User: The target is a DsrH/TusB family sulfur metabolism protein from Gammaproteobacteria.

Target sequence: MILFNLINPAADLTELAQLCTPADTVLLRQDAVYLVLQPSLPFTCRVLALSSDLAWRNLAKPAHIQLINTQEWVQLTAAANKSILWR

Starting antibody Fv, with heavy (HC) and light (LC) chains each numbered sequentially: VH: EVQLLESGPGLVKPSQTLSLTCTVSGGSVSNIILVWSWIRQHPGKGLEWIGYITARGSTDYNPSLKSRVAMSVDTSKNQFSLTLSSVTAADTAVYYCARGLGQNWEDQIWGQGTLVTVSS VL: DIQMTQSPSSLSASVGDRVTIACRASQSVAFFLNWYQQKPGKAPKLLIYAASNLKSGVPSRFSGSGSGTDFTLTISSVRPEDFATYFCQQDFNTPLTFGQGTKVDIK

The predicted pose of the binder on its target:
């Protein structure tokens, strides 16, 4: 499992969608948590979002994207084969 | 309401190829973000993931079956299919098709399952 | 491959009992652990995802806990409709793997 940390909502999602597989995970962090407002994202992998980044931006809990806390983020990062920062 | 229904022969002879089709209604196999999976359950035993296919044709198969498995998508019939070659009695199982395994957990859907018996 | 081991293989319970089922992974799966219920002749039904999240429509008497390698499904007060076989399943890595199942019978 590769963990892709998406931090820029303006990043080219098409390139990331082609690279990630259903066995991988995209974690929305920082301003990229604004992407939870879109009705769908182009990823076949799991999409998660950091709950503190939503709360700081006053974003409501989305029905379709699982939120994780900092402890779960630490567990996810430690378990991943690779953690990538996607700009 | 999306529904998945497995179809295929209930009886297959050893060394033949098992072919199963999953028909999707109320939704589309052409959805490029969903994965379409096959899972089987041996009599009185646990579940075994066979693999998935995406609308774009990307696949991942269980290494235990990879040499014998192929999957395909037919967008015109709104179906996805499984073939398993060179079957033996060990391939006797209930075969399920499913949508969304390992993805958005709230969108997961299973078919009802179909029993395939491999016997002379 | 990540092996999933459940315990016990079967148990008997009376209505109202607390039931606990354990699942152990051969390596860390973080929180990517799901629980399914299966009744005879039916497909598995997802109950718990990501270790502790209740799927929509699942009664609150079901709960999940754990992370890493050790996970637990708990039914706080068993009802007649809960007598079934339960499976854990990891979706951290492919191949996706299931525990061997735990049959919960009426005593």
């Amino acid at each position: 499992m590769i963990l892709f940390n998406l931090i820029n909502p303006a990043a080219d999602l098409t390139e990331l969608a082609q690279l990630c597989t259903p066995a991988d995970t995209v974690l929305l962090r920082q301003d990229a948590v604004y992407l939870v407002l879109q009705p769908s994202l182009p990823f076949t992998c799991r999409v998660l979002a950091l709950s503190s980044d939503l709360a700081w931006r006053n974003l409501a809990k989305p029905a379709h994207i699982q939120l994780i806390n900092t402890q779960e983020w630490v567990q996810l990062t430690a378990a991943a084969n690779k953690s990538i920062l996607w700009r | 309401e999306v529904q998945l229904l497995e179809s295929g022969p209930g009886l297959v002879k050893p060394s033949q190829t098992l072919s199963l089709t999953c028909t999707v209604s109320g939704g589309s196999v052409s959805n490029i973000i969903l994965v379409w999976s096959w899972i089987r359950q041996h009599p009185g035993k646990g579940l075994e993931w066979i693999g998935y296919i995406t609308a774009r044709g990307s696949t991942d198969y269980n290494p235990s079956l990879k040499s014998r498995v192929a999957m395909s998508v037919d967008t015109s019939k709104n179906q996805f299919s499984l073939t398993l070659s060179s079957v033996t009695a060990a391939d006797t199982a209930v075969y399920y098709c499913a949508r969304g395994l390992g993805q958005n957990w709230e969108d997961q859907i299973w078919g009802q399952g179909t029993l395939v018996t491999v016997s002379s | 491959d990540i092996q999933m081991t459940q315990s016990p293989s079967s148990l008997s319970a009376s209505v109202g009992d607390r039931v606990t089922i354990a699942c152990r992974a051969s390596q860390s799966v973080a929180f990517f652990l799901n629980w399914y219920q299966q009744k005879p002749g039916k497909a598995p039904k997802l109950l718990i995802y990501a270790a502790s999240n209740l799927k929509s429509g699942v009664p609150s008497r079901f709960s999940g806990s754990g992370s890493g390698t050790d996970f637990t499904l708990t039914i706080s007060s068993v009802r007649p409709e809960d007598f079934a076989t339960y499976f854990c399943q990891q979706d951290f890595n492919t191949p996706l793997t299931f525990g061997q199942g735990t049959k919960v019978d009426i005593k």

Reply: The structures and binding outcomes here are all computed predictions, with no affinity measurements behind them.

User: What happens with HC Ile33 to Tyr plus HC Gly102 to Ala?

Reply: The pair is predicted to be neutral, so the starting design remains the reference. HC Ile33 rests against target Pro42 and Phe43, whereas the larger Tyr meets Leu41 and Pro42. HC Ala102 only grazes target Pro22 and Arg46, without glycine's backbone hydrogen bond to that arginine.

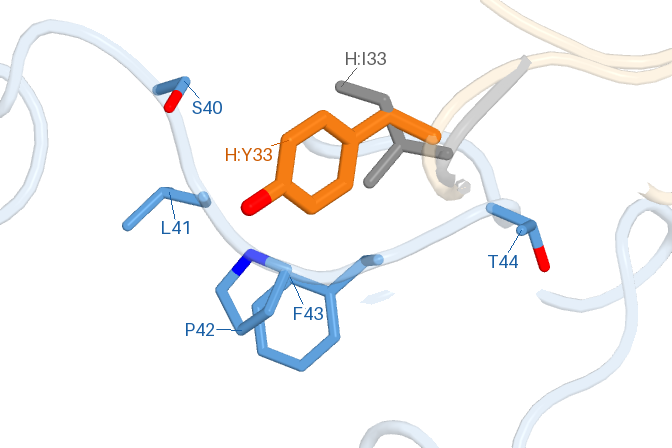
HC Ile33 to Tyr, with the old side chain gray, the new one orange, and target residues including Leu41, Pro42 and Phe43 blue. Each close-up shows one of several predicted models, with close polar atoms joined by dashes; the text counts only contacts that most of the models share.

User: And LC Phe32 to Leu with LC Asp91 to Phe?

Reply: Predicted binding is about the same, and neither swap is kept. LC Leu32 still touches target Arg46 and Leu76. LC Phe91 retains the backbone hydrogen bond to Arg46 but replaces the salt bridge with packing, which may offset the lost charge pairing.

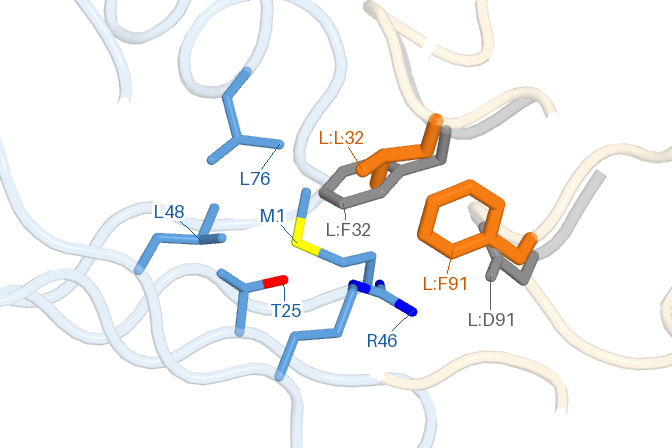
LC Phe32 to Leu and LC Asp91 to Phe, near target Arg46 and Leu76.

User: What about LC Phe31 to Asn with LC Thr94 to Ile?

Reply: This variant is predicted to bind more weakly. LC Phe31 covers target Leu48, Ile68 and Glu72, while the small, polar Asn keeps only Glu72, adding a hydrogen bond there. LC Ile94 makes fuller contact with target Ala23 than Thr does. Lost hydrophobic coverage is a plausible cause, though this variant cannot separate the swaps.

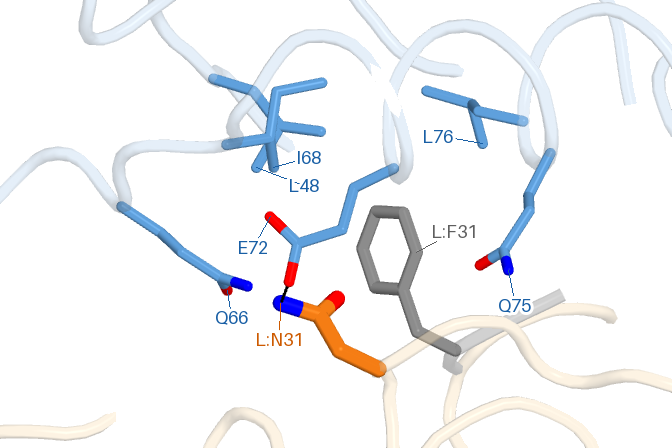
LC Phe31 to Asn, beside target Leu48, Ile68 and Glu72.

User: How does LC Phe92 to Trp fare?

Reply: It is predicted to impair binding. Trp keeps the phenylalanine's contacts with target Met1 and Ala79 and also reaches Leu76 and Ala80. The contacts alone do not explain the decline.

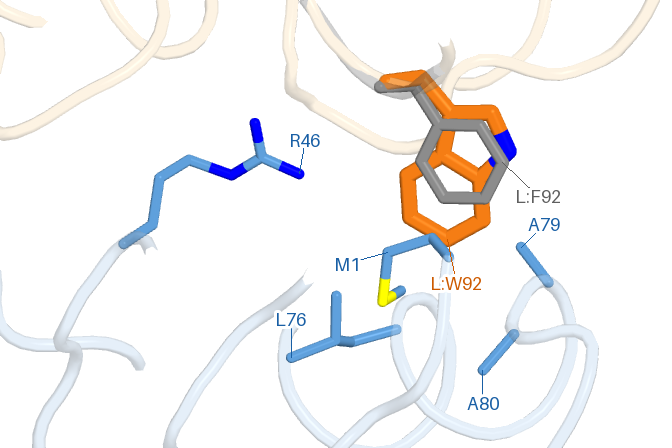
LC Phe92 to Trp, with target Met1, Leu76, Ala79 and Ala80.

User: What does HC Val35 to Leu do?

Reply: The swap is predicted to be beneficial, and this variant becomes the reference. Both side chains lie against target Pro22. The longer Leu may fit these surroundings better, but no new contact accounts for the gain.

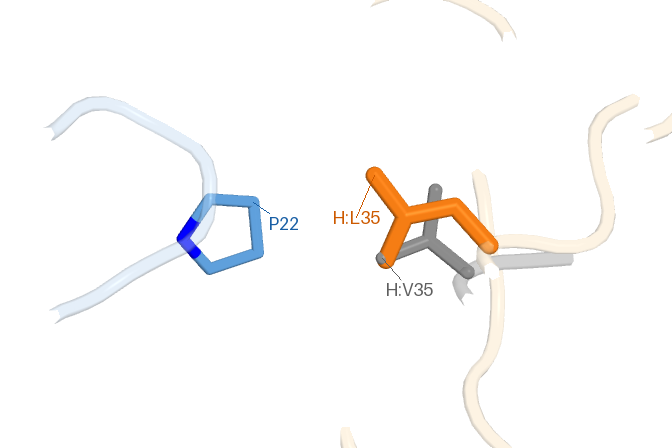
HC Val35 to Leu, next to target Pro22.

User: And HC Gly57 to Glu together with HC Gly100 to Asn?

Reply: Together they are predicted to improve binding, and both join HC Leu35 in the reference. Neither position touches the target steadily, before or after. However, HC Gln103 now hydrogen-bonds to the backbone of target Leu41 and Phe43 instead of Thr44, while HC Gly102 loses its bond to target Arg46. Replacing flexible glycines may reshape the loops, although neither swap can be credited alone.

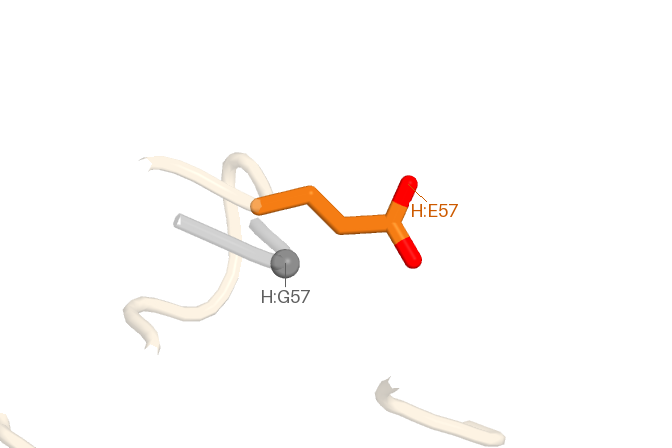
HC Gly57 to Glu, with no target residue near enough to show.

User: What about HC Leu35 to Val in this background?

Reply: The reversal is predicted to bind far more tightly and becomes the reference, retaining HC Glu57 and Asn100. Val touches target Thr44 as well as Pro22. In CDR-H3, HC Gly102 regains its bond to target Arg46, HC Gln103 pairs backbone to backbone with target Val47, and HC Asn104 bonds to the backbone of target His64. The best residue at HC position 35 apparently depends on the surrounding loops.

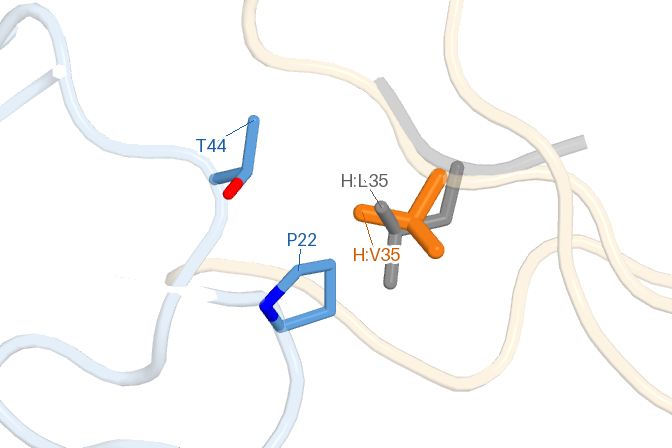
HC Leu35 to Val, with target Pro22 and Thr44.

User: How does LC Phe32 to Thr compare?

Reply: It is predicted to be deleterious. Phe leans on target Leu76, whereas Thr contacts Arg46 instead. The CDR-H3 hydrogen bonds to target Arg46, Val47 and His64 also disappear, suggesting that this LC side chain helps seat the HC loop.

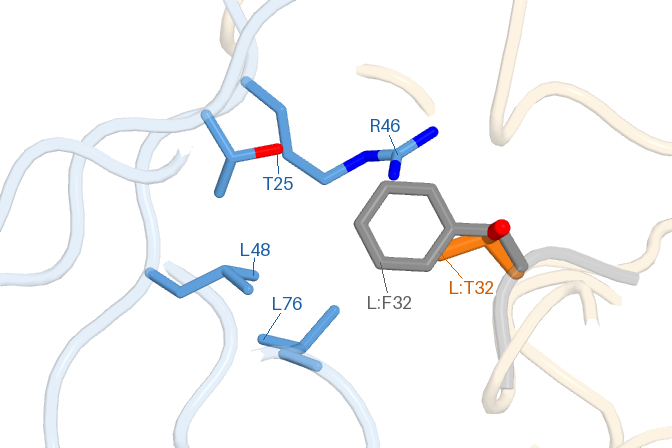
LC Phe32 to Thr, near target Arg46 and Leu76.

User: And HC Asn104 to Pro?

Reply: Weaker binding is predicted. Asn hydrogen-bonds to the backbone of target His64, which Pro merely brushes. Proline lacks the side-chain amide and constrains the loop, which may explain why HC Gly102 and Gln103 also lose their bonds to target Arg46 and Val47.

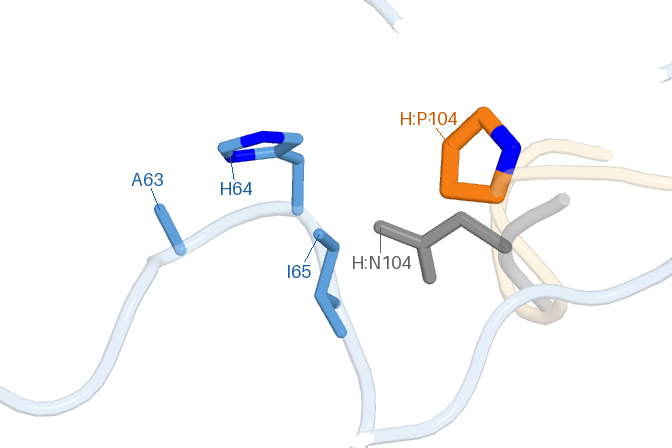
HC Asn104 to Pro, beside target Ala63, His64 and Ile65.

User: What happens with LC Phe32 to His?

Reply: This swap is predicted to impair binding severely. His keeps the contact with target Leu76 and adds Arg46, but HC Gln103 abandons its bonds to target Leu41, Phe43 and Val47 for Thr44. A ring alone seems insufficient, and the more polar His may disturb the neighboring loop.

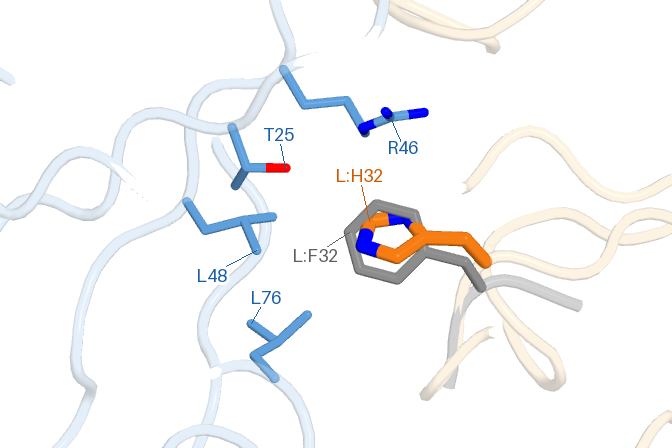
LC Phe32 to His, with target Arg46, Leu48 and Leu76.

User: What about HC Gln103 to Asn?

Reply: The variant is predicted to bind far more weakly. Gln hydrogen-bonds to the backbone of target Leu41, Phe43 and Val47, while Asn makes only glancing contacts. The neighboring bonds to target Arg46 and His64 go too. Asn offers the same amide on a chain one carbon shorter, so reach probably matters.

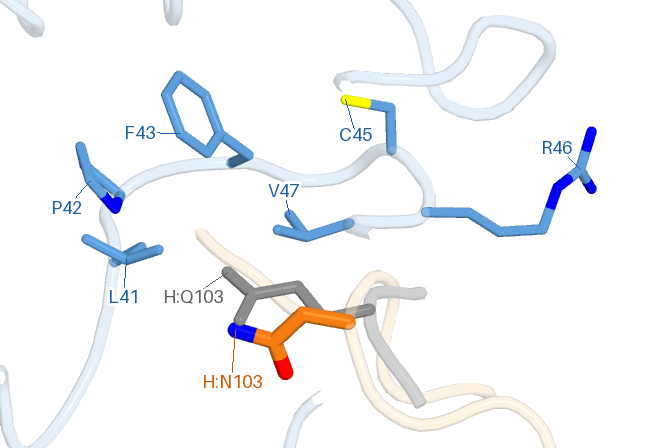
HC Gln103 to Asn, among target Leu41, Phe43 and Val47.

User: And HC Val35 to Pro?

Reply: It is predicted to be strongly deleterious. The new residue still meets target Pro22 but loses Thr44, and HC Gln103 lets go of the backbone of target Leu41, Phe43 and Val47. Proline's restricted backbone may distort the support for CDR-H3.

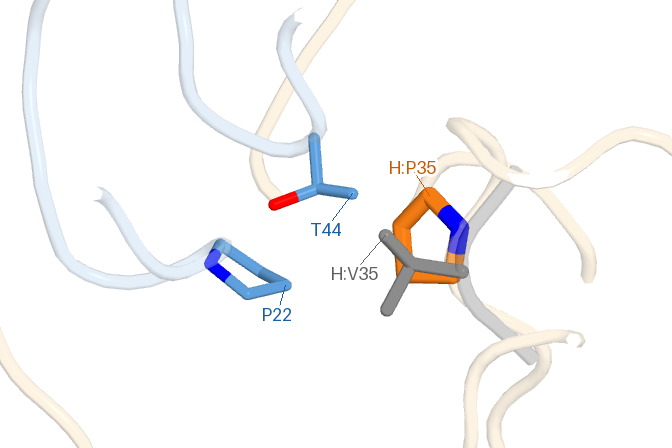
HC Val35 to Pro, near target Pro22 and Thr44.

User: What does LC Asn93 to Asp do?

Reply: The swap is predicted to be neutral, so the reference stands. Asp preserves the hydrogen bond to the backbone of target Met1 and adds some packing there. HC Gly102 loses its bond to target Arg46 with no evident net cost.

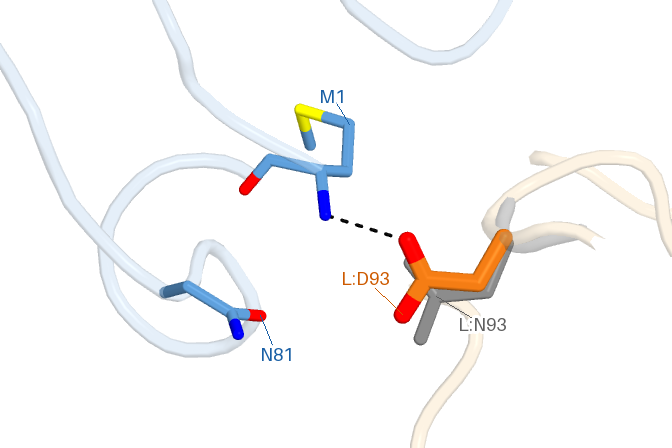
LC Asn93 to Asp, with target Met1 and Asn81.

User: How about LC Phe31 to Leu?

Reply: This one is predicted to impair binding. In the reference, Phe spans target Leu48, Ile68, Glu72 and Leu76, and Leu retains only Glu72. The CDR-H3 bonds to target Arg46 and Val47 are also lost. This patch seems to need the breadth of a ring as well as hydrophobicity.

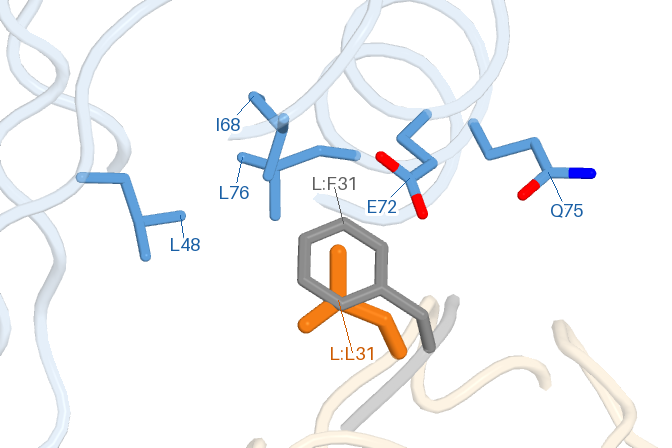
LC Phe31 to Leu, beside target Leu48, Ile68, Glu72 and Leu76.

User: And HC Leu101 to Ile combined with LC Phe32 to Thr?

Reply: The combination is predicted to bind more weakly. HC Leu101 skims target Pro22 and Arg46, while Ile has no lasting contact. LC Thr32 again trades target Leu76 for Arg46, and HC Gln103 loses its bonds to target Leu41, Phe43 and Val47. Since the Thr swap is unfavorable alone, it may be enough to explain the result.

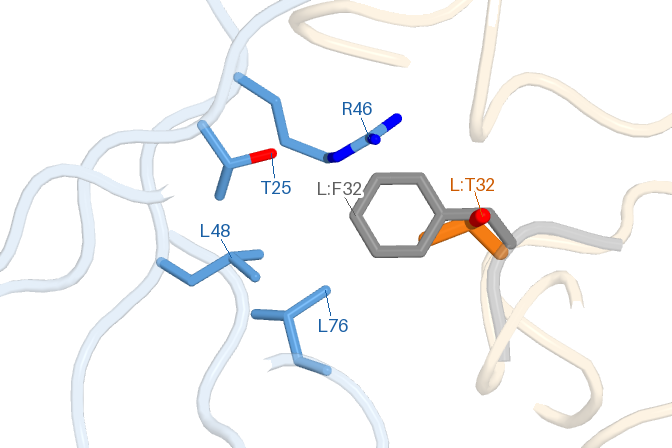
LC Phe32 to Thr, with target Thr25, Arg46, Leu48 and Leu76.

User: What about HC Gly102 to Ala with LC Ser28 to Asp?

Reply: The pair is predicted to be deleterious. HC Ala102 presses against target Cys45 and Arg46 in place of glycine's backbone bond, and the loop's bonds to target Val47 and His64 vanish. LC residue 28 hardly reaches target Ala79 either way. The added methyl may crowd the loop in its present arrangement, but Ala is tolerated in the earlier pairing and is never isolated.

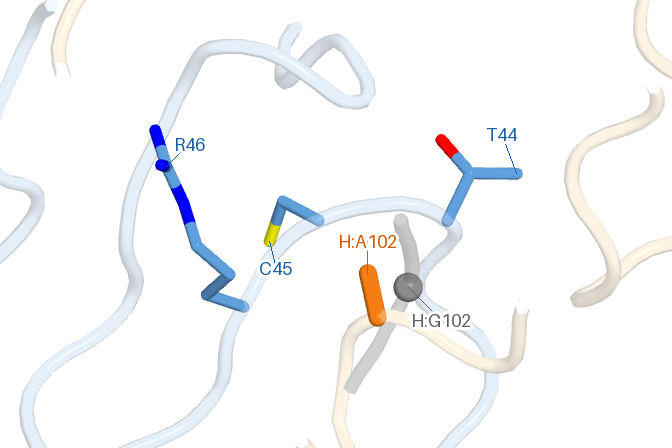
HC Gly102 to Ala, next to target Thr44, Cys45 and Arg46.

User: How do HC Val35 to Asn and LC Phe31 to Met fare together?

Reply: Much weaker binding is predicted. HC Asn35 loses target Thr44 and scarcely meets Pro22, while LC Met31 keeps only target Glu72 from the ring's patch. HC Gln103 also shifts from its backbone partners to target Thr44. Both swaps give up nonpolar contact, so both may contribute.

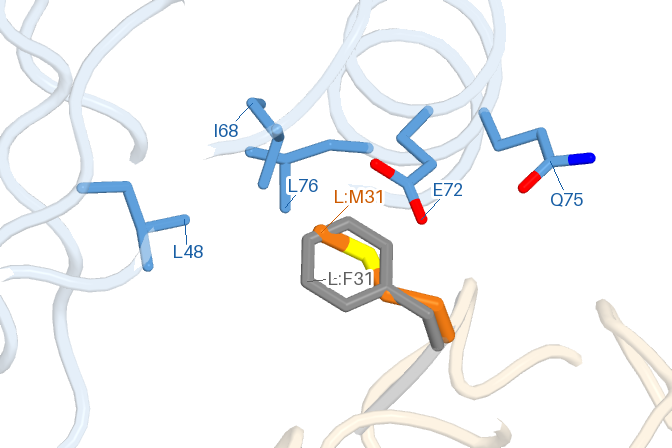
LC Phe31 to Met, near target Leu48, Ile68, Glu72 and Leu76.

User: And HC Ile33 to Asn?

Reply: It is predicted to be neutral and is not carried forward. Asn keeps the isoleucine's contacts with target Pro42 and Phe43 and adds hydrogen bonds to the backbone of Leu41 and Phe43. The cost of stripping water from the amide may cancel that gain.

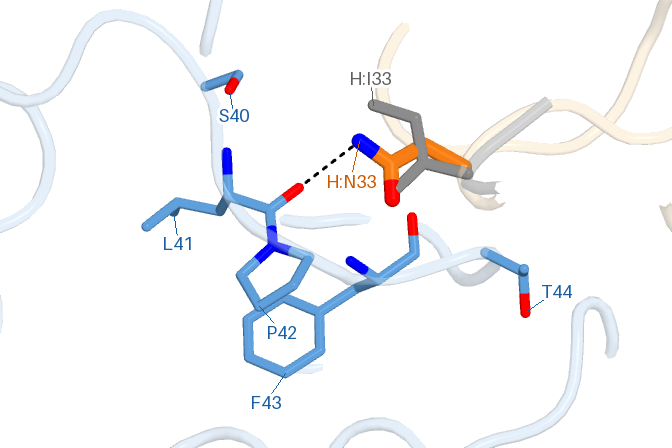
HC Ile33 to Asn, with target Leu41, Pro42 and Phe43.

User: Which design is best overall?

Reply: The best carries HC Gly57 to Glu and HC Gly100 to Asn, with HC Val35 restored. It is predicted to bind far more tightly than the start, with a confidently modelled interface, although the new residues appear to act indirectly.

Final sequence: VH: EVQLLESGPGLVKPSQTLSLTCTVSGGSVSNIILVWSWIRQHPGKGLEWIGYITARESTDYNPSLKSRVAMSVDTSKNQFSLTLSSVTAADTAVYYCARNLGQNWEDQIWGQGTLVTVSS VL: DIQMTQSPSSLSASVGDRVTIACRASQSVAFFLNWYQQKPGKAPKLLIYAASNLKSGVPSRFSGSGSGTDFTLTISSVRPEDFATYFCQQDFNTPLTFGQGTKVDIK

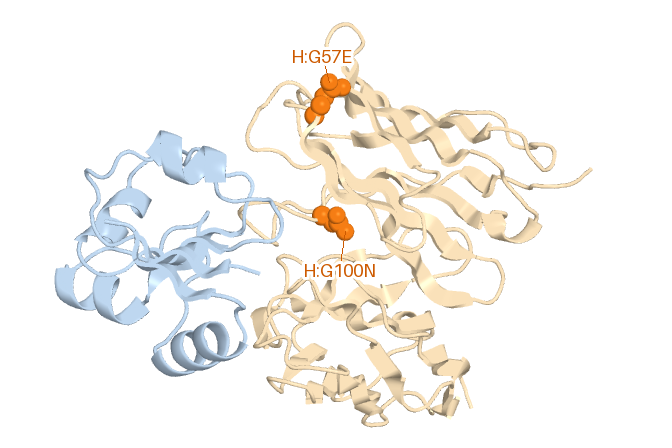
The whole final complex, with the target pale blue, the binder pale orange, and HC Glu57 and Asn100 as orange spheres.

User: What does this target want from a binder?

Reply: The predictions favor a CDR-H3 that hydrogen-bonds to the target's exposed backbone. That means Gln at HC 103 for target Leu41, Phe43 and Val47, and Asn at HC 104 for target His64, with Gly at HC 102. The HC Glu57 and Asn100 pair appears to support this arrangement, and with that pair Val is preferred at HC 35, against target Pro22 and Thr44.

They also favor aromatic cover for nonpolar surfaces: LC Phe31 over target Leu48, Ile68 and Leu76, LC Phe32 on target Leu76, and LC Phe92 on target Met1 and Ala79. Target Arg46 is met by HC Trp105 and LC Asp91, though the salt bridge is dispensable in an early paired variant. HC 33 tolerates Asn, and LC 93 tolerates Asp.

The predictions argue against shortening HC Gln103, placing proline at HC 35 or 104, removing the ring at LC 31, putting polar residues at LC 32, and enlarging LC 92 to Trp. Added contacts alone are a poor guide, especially when they come at the expense of the bonds made by HC Gln103.